# A nanobody against the helix and strands of an Erwinia tracheiphila phage protein

A tryptophan stands on a helix of this phage protein from Erwinia tracheiphila, with lysines a turn away on either side and the largely hydrophobic side chains of neighboring strands alongside. Here a nanobody against that surface is altered one mutant at a time, each built on and compared with the running best. All structures and changes in binding are computed, and none has been checked by experiment.

Target sequence, possibly one domain of the protein: MPAKLLMKEILQVTPDSKAELVIWEVDPAVKTSNHKYKYRLAYIVSNTCVVRYDNEAGKGDHKHIGDTEVKTIFTTVQQLLKDFWTDVKIFQR

Starting nanobody: DVQLQESGGGLVQAGGSLRLSCAASGSVDSFFMLGWWRQAPGKEREFVARIIVSSTTTLADSVKGRFTISIDSAENTLALQMNRLKPEDTAVYYCFAMDLGKYWGQGTQVTVSS

In silico complex, binder last:
């Protein structure tokens, strides 16, 4: 089995915003990440993605805050989710 | 493996208050979401309130202004404060937690008499 879906959630955060969370366990591991998870976590406000965490497209673990791209360090899925929601909260003030 | 135990349900007159608690066998801080759902007889389970840890809380429109959800990390519990209760709030209330898995408590009955 090349991939196992661990999480696929769409969560309404405010009337104008939502989070889309997709996490897969993959074999073989993503080439640019030294771990077995592939993920895309997105916070979308009025159809604009303002926070995104992913390790797709050959860039390794990274995040986008608005137009700024920053490399991240993956430890656990639990910590990944906590980091994502922390950044989401900053956008909510 | 994760065990959730609700308490605080019971019979209350309309206009009254109840406070539900949910004890977790693991740390409540290990979940990214905690919440409450309810199910009235003959109806589907419906969302009441949730906390996304380190972020925000959300309440169903039908309970906004009457219910408050909170986490007590020191007591390792999730709480639902229910004020100005209505007969329509009568239901079994379920504690819910999510990390990579989804976990439900066994439920606690809340009955609001008119």
């Amino acid at each position: 089995m090349p991939a196992k879906l661990l999480m696929k959630e769409i969560l309404q955060v405010t009337p104008d915003s939502k989070a889309e969370l997709v996490i897969w366990e993959v074999d073989p591991a993503v080439k640019t990440s030294n771990h077995k998870y592939k993920y895309r976590l997105a916070y979308i406000v009025s159809n604009t993605c303002v926070v995104r965490y992913d390790n797709e497209a050959g860039k390794g673990d990274h995040k986008h805050i608005g137009d700024t791209e920053v490399k991240t360090i993956f430890t656990t899925v639990q910590q990944l989710l906590k980091d994502f929601w922390t950044d989401v909260k900053i956008f909510q003030r | 493996d994760v065990q959730l135990q609700e308490s605080g349900g019971g019979l209350v007159q309309a206009g009254g208050s109840l406070r539900l608690s949910c004890a977790a066998s693991g740390s409540v801080d290990s979940f990214f979401m905690l919440g409450w759902w309810r199910q009235a007889p003959g109806k589907e389970r419906e969302f009441v309130a949730r906390i996304i840890v380190s972020s925000t809380t959300t309440l169903a429109d039908s309970v906004k202004g009457r219910f408050t959800i909170s986490i007590d990390s020191a007591e390792n519990t999730l709480a639902l404060q229910m004020n100005r209760l209505k007969p329509e709030d009568t239901a079994v209330y379920y504690c819910f937690a999510m990390d990579l898995g989804k976990y439900w408590g066994q439920g606690t009955q809340v009955t609001v008499s008119s």

Numbering is sequential along each chain and follows no antibody scheme. At the start, binder Phe32 in CDR1 rests against target Met7, Leu21, Leu81 and Trp85, while the backbone of binder Asp29 hydrogen-bonds to target Lys82. In CDR2, Ile52 and Ser55 lie against Trp85, and Arg50 bonds to the backbone of target Gln12. In CDR3, Leu100 covers target Leu6 and Val77, Met98 touches target Glu9, and Lys102 forms a salt bridge with that glutamate.

## The helix around Trp85

The first mutant is M33L+S55D+T56D. Binder Met33 only grazes target Leu11, Ser55 lies against Trp85, and Thr56 brushes Val13 and Gln92. It is predicted to bind better and becomes the running best. Leu33 now packs against Leu11, Asp55 forms a salt bridge with Lys89, and Asp56 hydrogen-bonds to Trp85 while touching both it and Lys89. Binder Phe32 trades Met7 for Leu11, and Val53 meets Lys82 and Trp85. Acidic groups plausibly suit the nearby lysine, although the three substitutions share the credit.

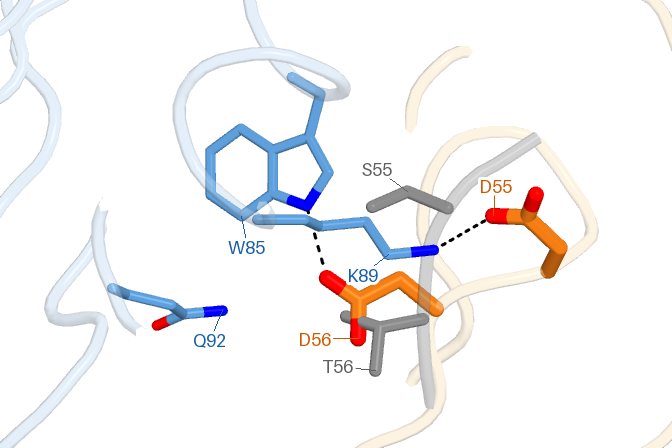
T56D and S55D near target Trp85, Lys89 and Gln92, with the old binder laid onto the new pose; old side chains are gray, new ones orange and target residues blue. The close-ups each come from a single predicted structure, whose polar contacts are dashed; the text goes by what most predictions agree on, which may be fewer bonds.

F32L+D56S replaces the binder ring that spans target Leu11, Leu21, Leu81 and Trp85, along with the aspartate bonded to Trp85. Predicted binding is far worse. Leu32 reaches only Met7 and Trp85, Ser56 merely skims Val13 and Gln92, and Val53 leaves Lys82. Both replacements are probably too small to do their predecessors' work.

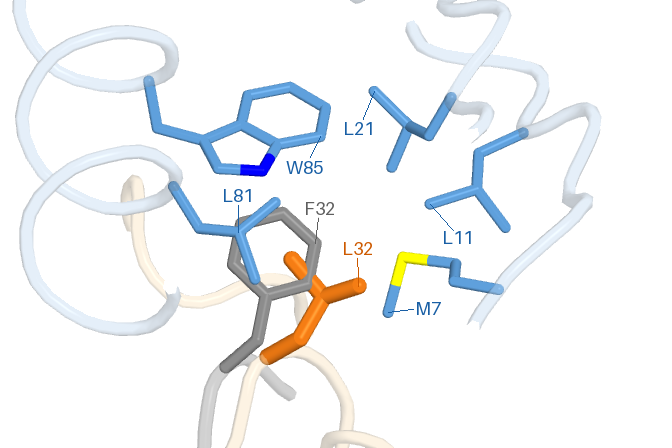
F32L among target Met7, Leu11, Leu21, Leu81 and Trp85.

V53G+D56T removes the binder valine lying against target Lys82 and Trp85 and again changes Asp56. This mutant is predicted to bind worse. Gly53 hardly reaches Trp85, and Thr56 keeps the hydrogen bond to it but loses Lys89, which Asp55 now also leans on. The missing side chain, the missing charge or both may be responsible.

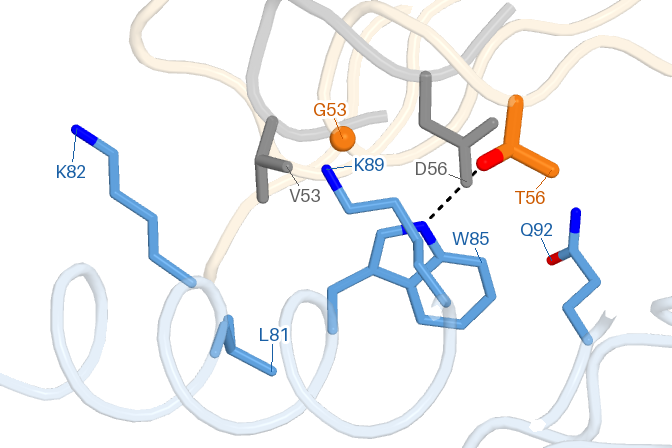
D56T and V53G beside target Leu81, Lys82, Trp85, Lys89 and Gln92.

## The helix and its neighboring strands

V53P+D55E+L100P alters binder Val53 on the helix, Asp55 at its salt bridge with target Lys89, and Leu100, which covers Leu6, Met7 and Val77. The mutant is predicted to bind far worse. No reliable pose emerges, so its contacts cannot be read. Proline restricts the backbone, and placing one in both CDR2 and CDR3 may distort the loops.

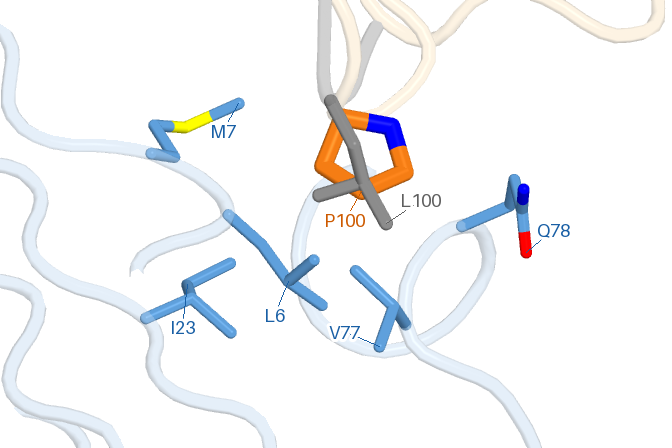
L100P near target Leu6, Met7, Ile23, Val77 and Gln78.

L33Q+I52V+L100I changes the binder residues resting on target Leu11, on Trp85, and on Leu6, Met7 and Val77, respectively. Binding is predicted to be worse. The polar Gln33 makes only glancing contact with Leu11, and Ile100 misses Met7. Val52 still reaches Trp85, but Asp56 no longer packs against it. Several small losses of fit seem to add up.

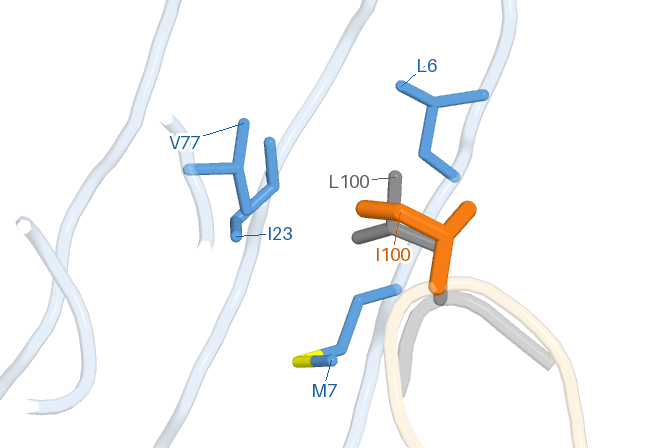
L100I near target Leu6, Met7, Ile23 and Val77.

In S30I+I52T+D56L, binder Ser30 starts with only a faint contact to target Gln78, while Ile52 and Asp56 both engage Trp85. The result is worse predicted binding. Ile30 gains nothing, and Thr52 and Leu56 touch Trp85 without the aspartate's hydrogen bond. Binder Ser54 picks up Trp85 and the Lys82 backbone, but Phe32 slips from Leu11 and Trp85 toward Met7, and Leu100 loses Val77. The new contacts apparently fail to repay the disturbed packing.

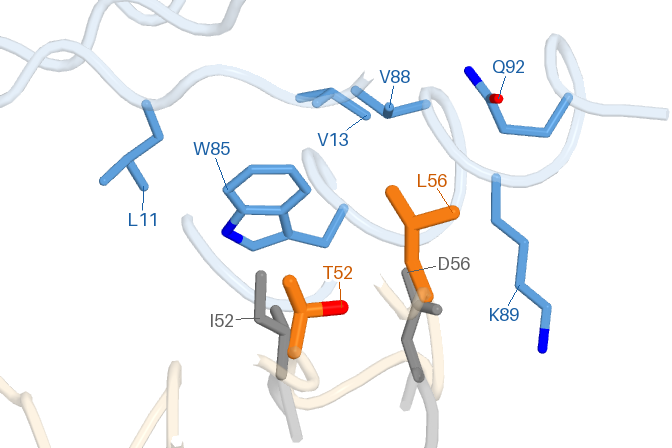
D56L and I52T with target Leu11, Val13, Trp85, Val88, Lys89 and Gln92.

D56I+D99W replaces two binder aspartates, one engaged with target Trp85 and Lys89, the other in CDR3 scarcely reaching Met7. It is predicted to bind far worse. Ile56 keeps only its packing against Trp85, while Trp99 spreads over Val77, Gln78 and Leu81. The lost polar interaction may matter, but the contacts alone do not explain so large a drop.

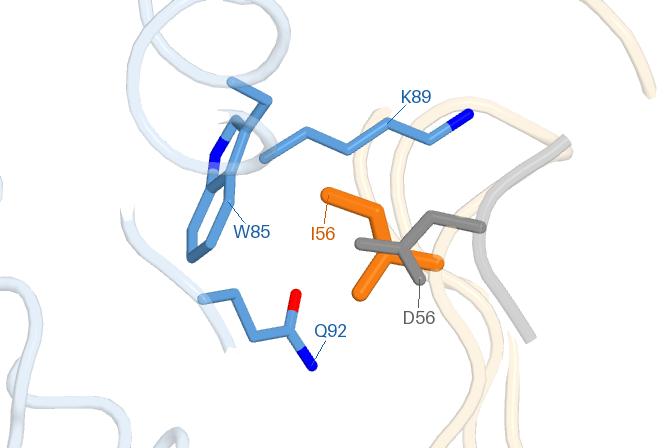
D56I beside target Trp85, Lys89 and Gln92.

L33K+D55S+D56T puts a lysine where binder Leu33 meets target Leu11 and restores the starting residues in place of the aspartates by Lys89. The prediction is for far worse binding, with no dependable pose. Since the starting design docks with Ser55 and Thr56, suspicion falls on a charge set against hydrophobic Leu11, compounded by the loss of the acidic pair.

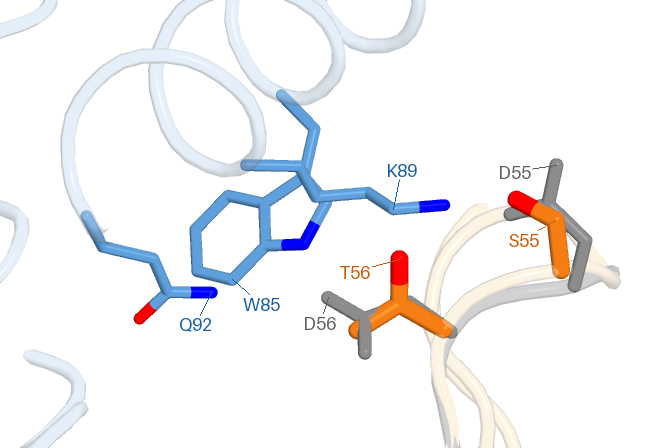
D56T and D55S near target Trp85, Lys89 and Gln92, with the mutant laid onto the earlier design's pose.

L33I+I52M keeps both binder positions hydrophobic, changing the leucine on target Leu11 and the isoleucine on Trp85. This mutant is predicted to bind far worse, and its placement is uncertain. No contacts are available to explain why, though side-chain shape may matter here as much as hydrophobicity.

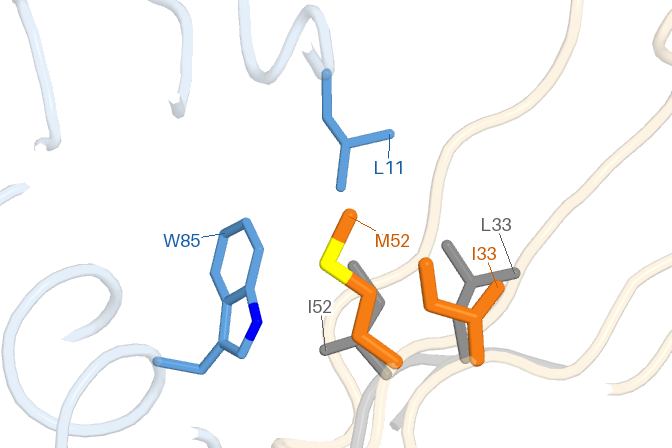
I52M and L33I beside target Leu11 and Trp85.

V53E+L100W introduces an acid where binder Val53 touches target Lys82 and Trp85, and a large ring where Leu100 covers Leu6, Met7 and Val77. Far worse binding is predicted, without a trustworthy pose. Glutamate could in principle pair with Lys82, but either larger side chain may crowd the interface.

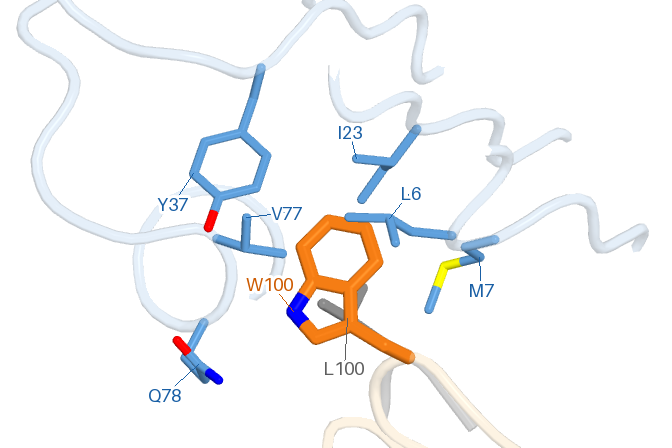
L100W near target Leu6, Met7, Ile23, Tyr37, Val77 and Gln78, with the mutant laid onto the earlier design's pose.

F32L+L100H changes binder Phe32, lodged between the target's helix and strands, and Leu100 on the adjoining patch around Val77. It is predicted to bind far worse and finds no settled orientation. Shrinking one hydrophobic anchor while making the other polar probably leaves too little to hold the nanobody in place.

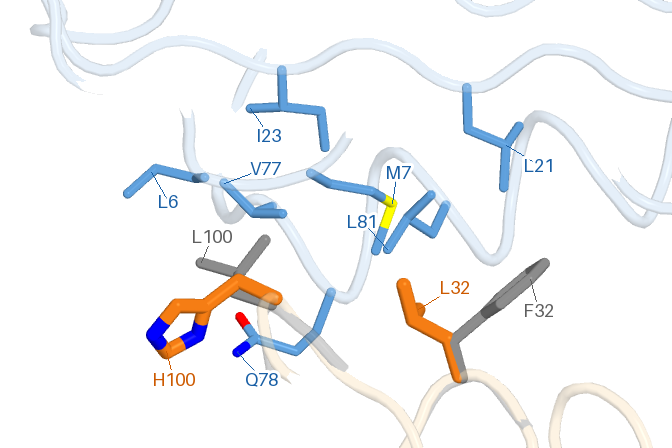
F32L and L100H near target Leu6, Met7, Leu21, Ile23, Val77, Gln78 and Leu81, with the mutant laid onto the earlier design's pose.

## The helix from Gln78 to Trp85

V53A+D99L trims the binder valine on target Lys82 and Trp85 and replaces the aspartate that grazes Met7. The mutant is predicted to bind better, and both substitutions enter the running best. Ala53 gives up Lys82 but, unlike glycine, still packs against Trp85. Leu99 settles against Gln78. A methyl group seems sufficient at position 53, and leucine may suit this rather hydrophobic neighborhood better than a charge, though the two effects are not separated.

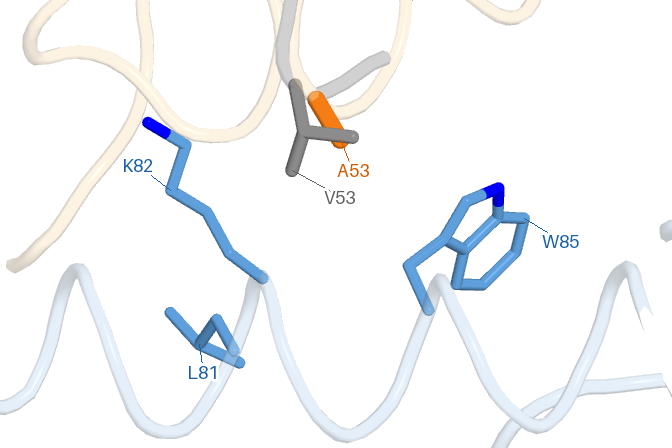
V53A beside target Leu81, Lys82 and Trp85.

L33I+I52K again changes the binder leucine on target Leu11, now with lysine replacing the isoleucine on Trp85. Predicted binding is worse. Ile33 has no lasting contact with the target, and although Lys52 lies against Trp85, binder Arg50 loses its bond to the Gln12 backbone. Isoleucine branches closer to the backbone than leucine does, which may keep it from reaching Leu11.

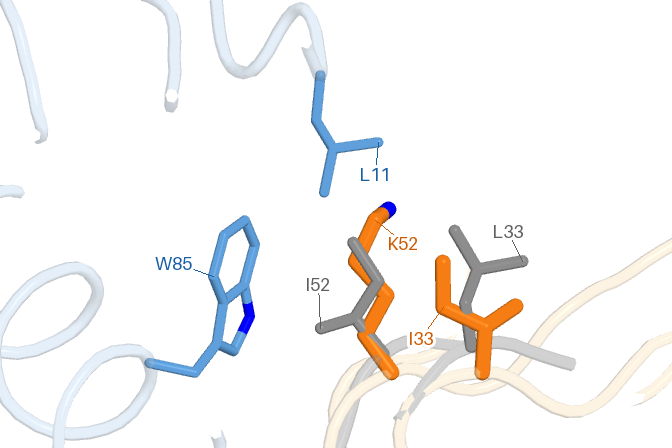
I52K and L33I beside target Leu11 and Trp85.

F32Y+L99Q adds a hydroxyl to the binder ring among target Leu11, Leu21, Leu81 and Trp85, and swaps the leucine on Gln78 for an amide. It is predicted to bind far worse, and no credible pose results. Burying polar groups without partners is costly, which may be the difficulty at either position.

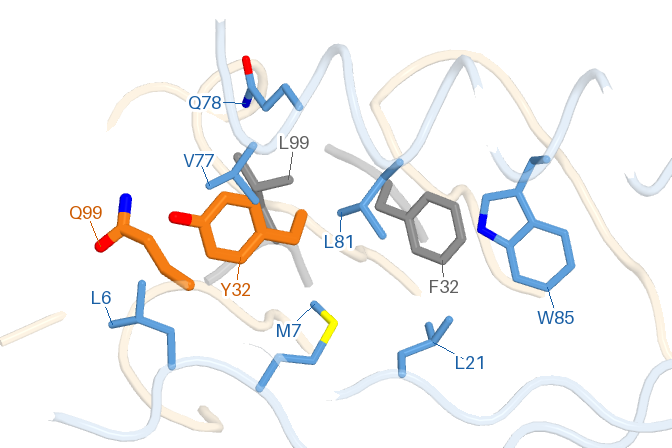
F32Y and L99Q near target Leu6, Met7, Leu21, Val77, Gln78, Leu81 and Trp85.

## The strand at Glu9 and Gln12

R50N+M98W changes binder Arg50, bonded to the backbone of target Gln12, and Met98, which lies against Glu9. Binding is predicted to be far worse. The nanobody adopts a different pose, with Asn50 bonded to Gln92 and the Val13 backbone, and Trp98 against Met7, Leu11, Leu21, Leu81 and Trp85. That is largely the surface Phe32 held, so the new ring seems to compete with an existing anchor.

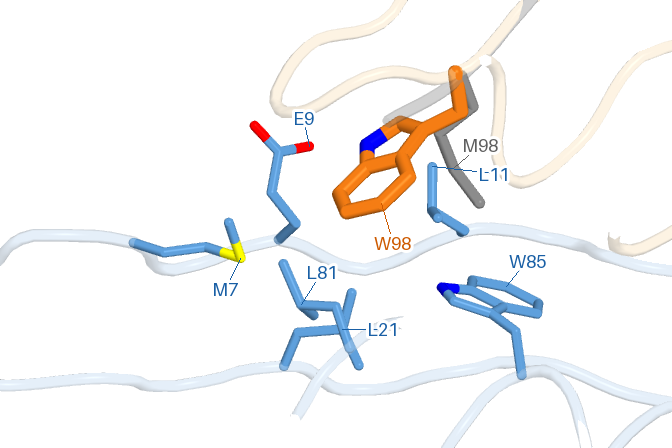
M98W among target Met7, Glu9, Leu11, Leu21, Leu81 and Trp85, with the old binder laid onto the new pose.

## Lys89 and the hydrophobic pocket

V28I+D55Y changes binder Val28, which has no stable target contact, and Asp55, the salt-bridge partner of target Lys89. This mutant is predicted to bind better and takes over as the running best. Ile28 remains off the interface. Tyr55 packs against Lys89, and Asp56 now supplies the salt bridge. The lysine thus gains a ring along its side while keeping an acid at its tip, a likely source of the gain, although an indirect effect of Ile28 cannot be excluded.

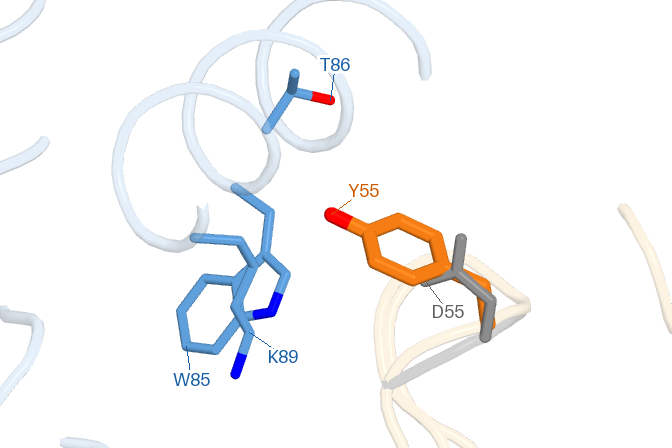
D55Y beside target Trp85, Thr86 and Lys89.

F32M+R50K+Y55H replaces binder Phe32, now against target Leu21, Leu81 and Trp85, together with Arg50 at Gln12 and Tyr55 at Lys89. It is predicted to bind far worse. Lys50 and His55 keep their predecessors' contacts, and Ile52 gains Leu11, but Met32 trades Leu81 for Met7 and Leu11. Asp56 shifts its hydrogen bond from Trp85 to Gln92 and touches Val13, while the backbone bonds that binder Asp29 and Ser30 make to Gln78 in the running best disappear. The nanobody appears to loosen its hold on the helix.

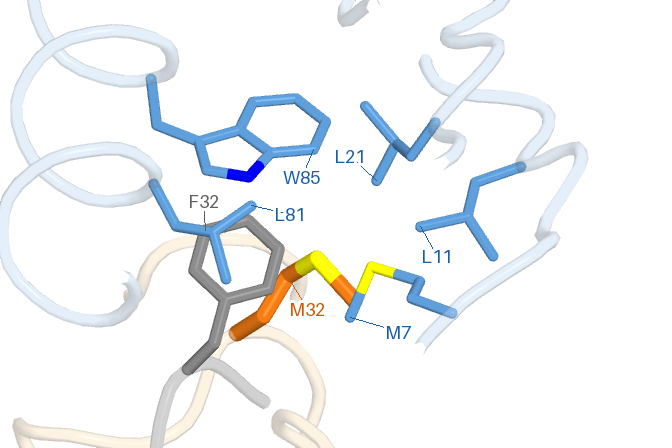
F32M among target Met7, Leu11, Leu21, Leu81 and Trp85.

Y55D+L99D returns aspartates to the binder positions resting on target Lys89 and Gln78. Worse binding is predicted. Asp55 retakes the salt bridge from Asp56, which gains a bond to Gln92. Asp99 only brushes Met7, and Asp29 loses its backbone bond to Gln78. This supports the value of the tyrosine and leucine together without dividing it between them.

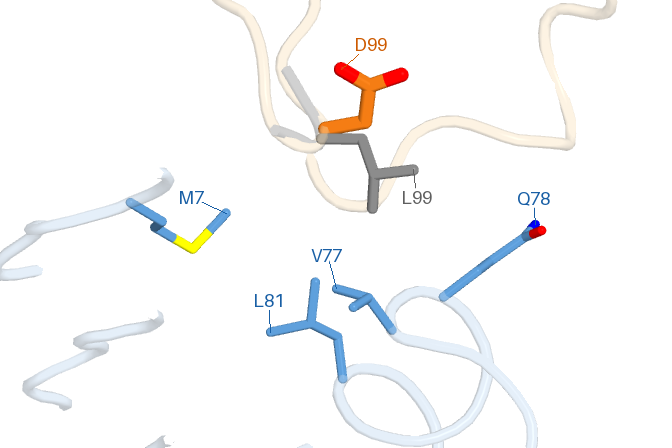
L99D near target Met7, Val77, Gln78 and Leu81.

F32W+L99S enlarges the binder ring on target Leu21, Leu81 and Trp85 and shortens the residue on Gln78. The mutant is predicted to bind worse. Trp32 adds Leu11, Lys82 and a hydrogen bond to the Leu81 backbone, and binder Lys102 packs against Glu9. However, Ser99 is left barely in reach of Met7, and Ser30 loses its bond to Gln78. The losses at Gln78 may outweigh the added contacts, so tryptophan's own effect remains open.

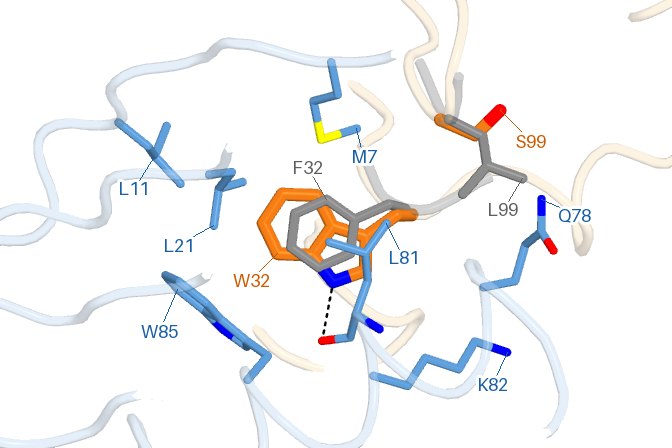
F32W and L99S among target Met7, Leu11, Leu21, Gln78, Leu81, Lys82 and Trp85.

## What the target asks of a binder

The best design overall carries V28I+M33L+V53A+S55Y+T56D+D99L. It is predicted to bind far better than the starting nanobody, with a confidently modelled interface.

Final sequence: DVQLQESGGGLVQAGGSLRLSCAASGSIDSFFLLGWWRQAPGKEREFVARIIASYDTTLADSVKGRFTISIDSAENTLALQMNRLKPEDTAVYYCFAMLLGKYWGQGTQVTVSS

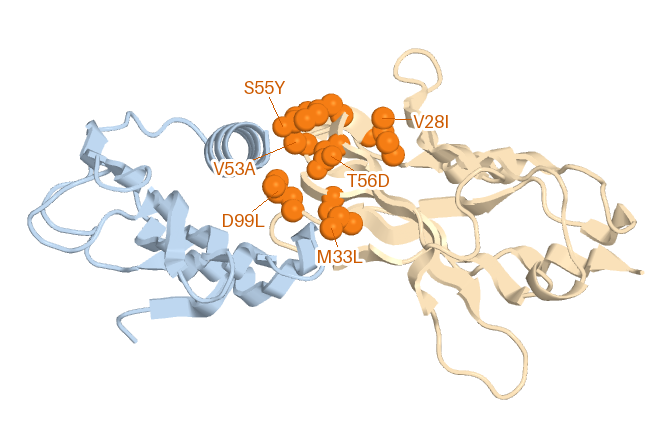
The final complex, with the target in pale blue, the binder in pale orange and side chains that differ from the start as orange spheres.

The predictions favor a binder that surrounds target Trp85. Phenylalanine at binder position 32 meets it along with Leu21 and Leu81, isoleucine at 52 and a small alanine at 53 lie against it, and aspartate at 56 hydrogen-bonds to it. That aspartate also pairs with target Lys89, which is best served with a tyrosine at 55 packed alongside.

Leucines are favored at binder positions 33, against target Leu11, at 99, against Gln78, and at 100, over Leu6 and Val77. Around them, the CDR1 backbone bonds to Gln78, Arg50 holds the Gln12 backbone, and Met98 and Lys102 engage Glu9.

Because every mutant combines substitutions, these preferences are inferences. The predictions argue against removing the acid at 56, putting smaller or more polar residues at 32, placing polar groups at the leucine positions, and introducing prolines or tryptophans into CDR3. Even isoleucine appears a poor stand-in for leucine at 33 and 100, and extra contacts seem to help only when the existing fit is preserved.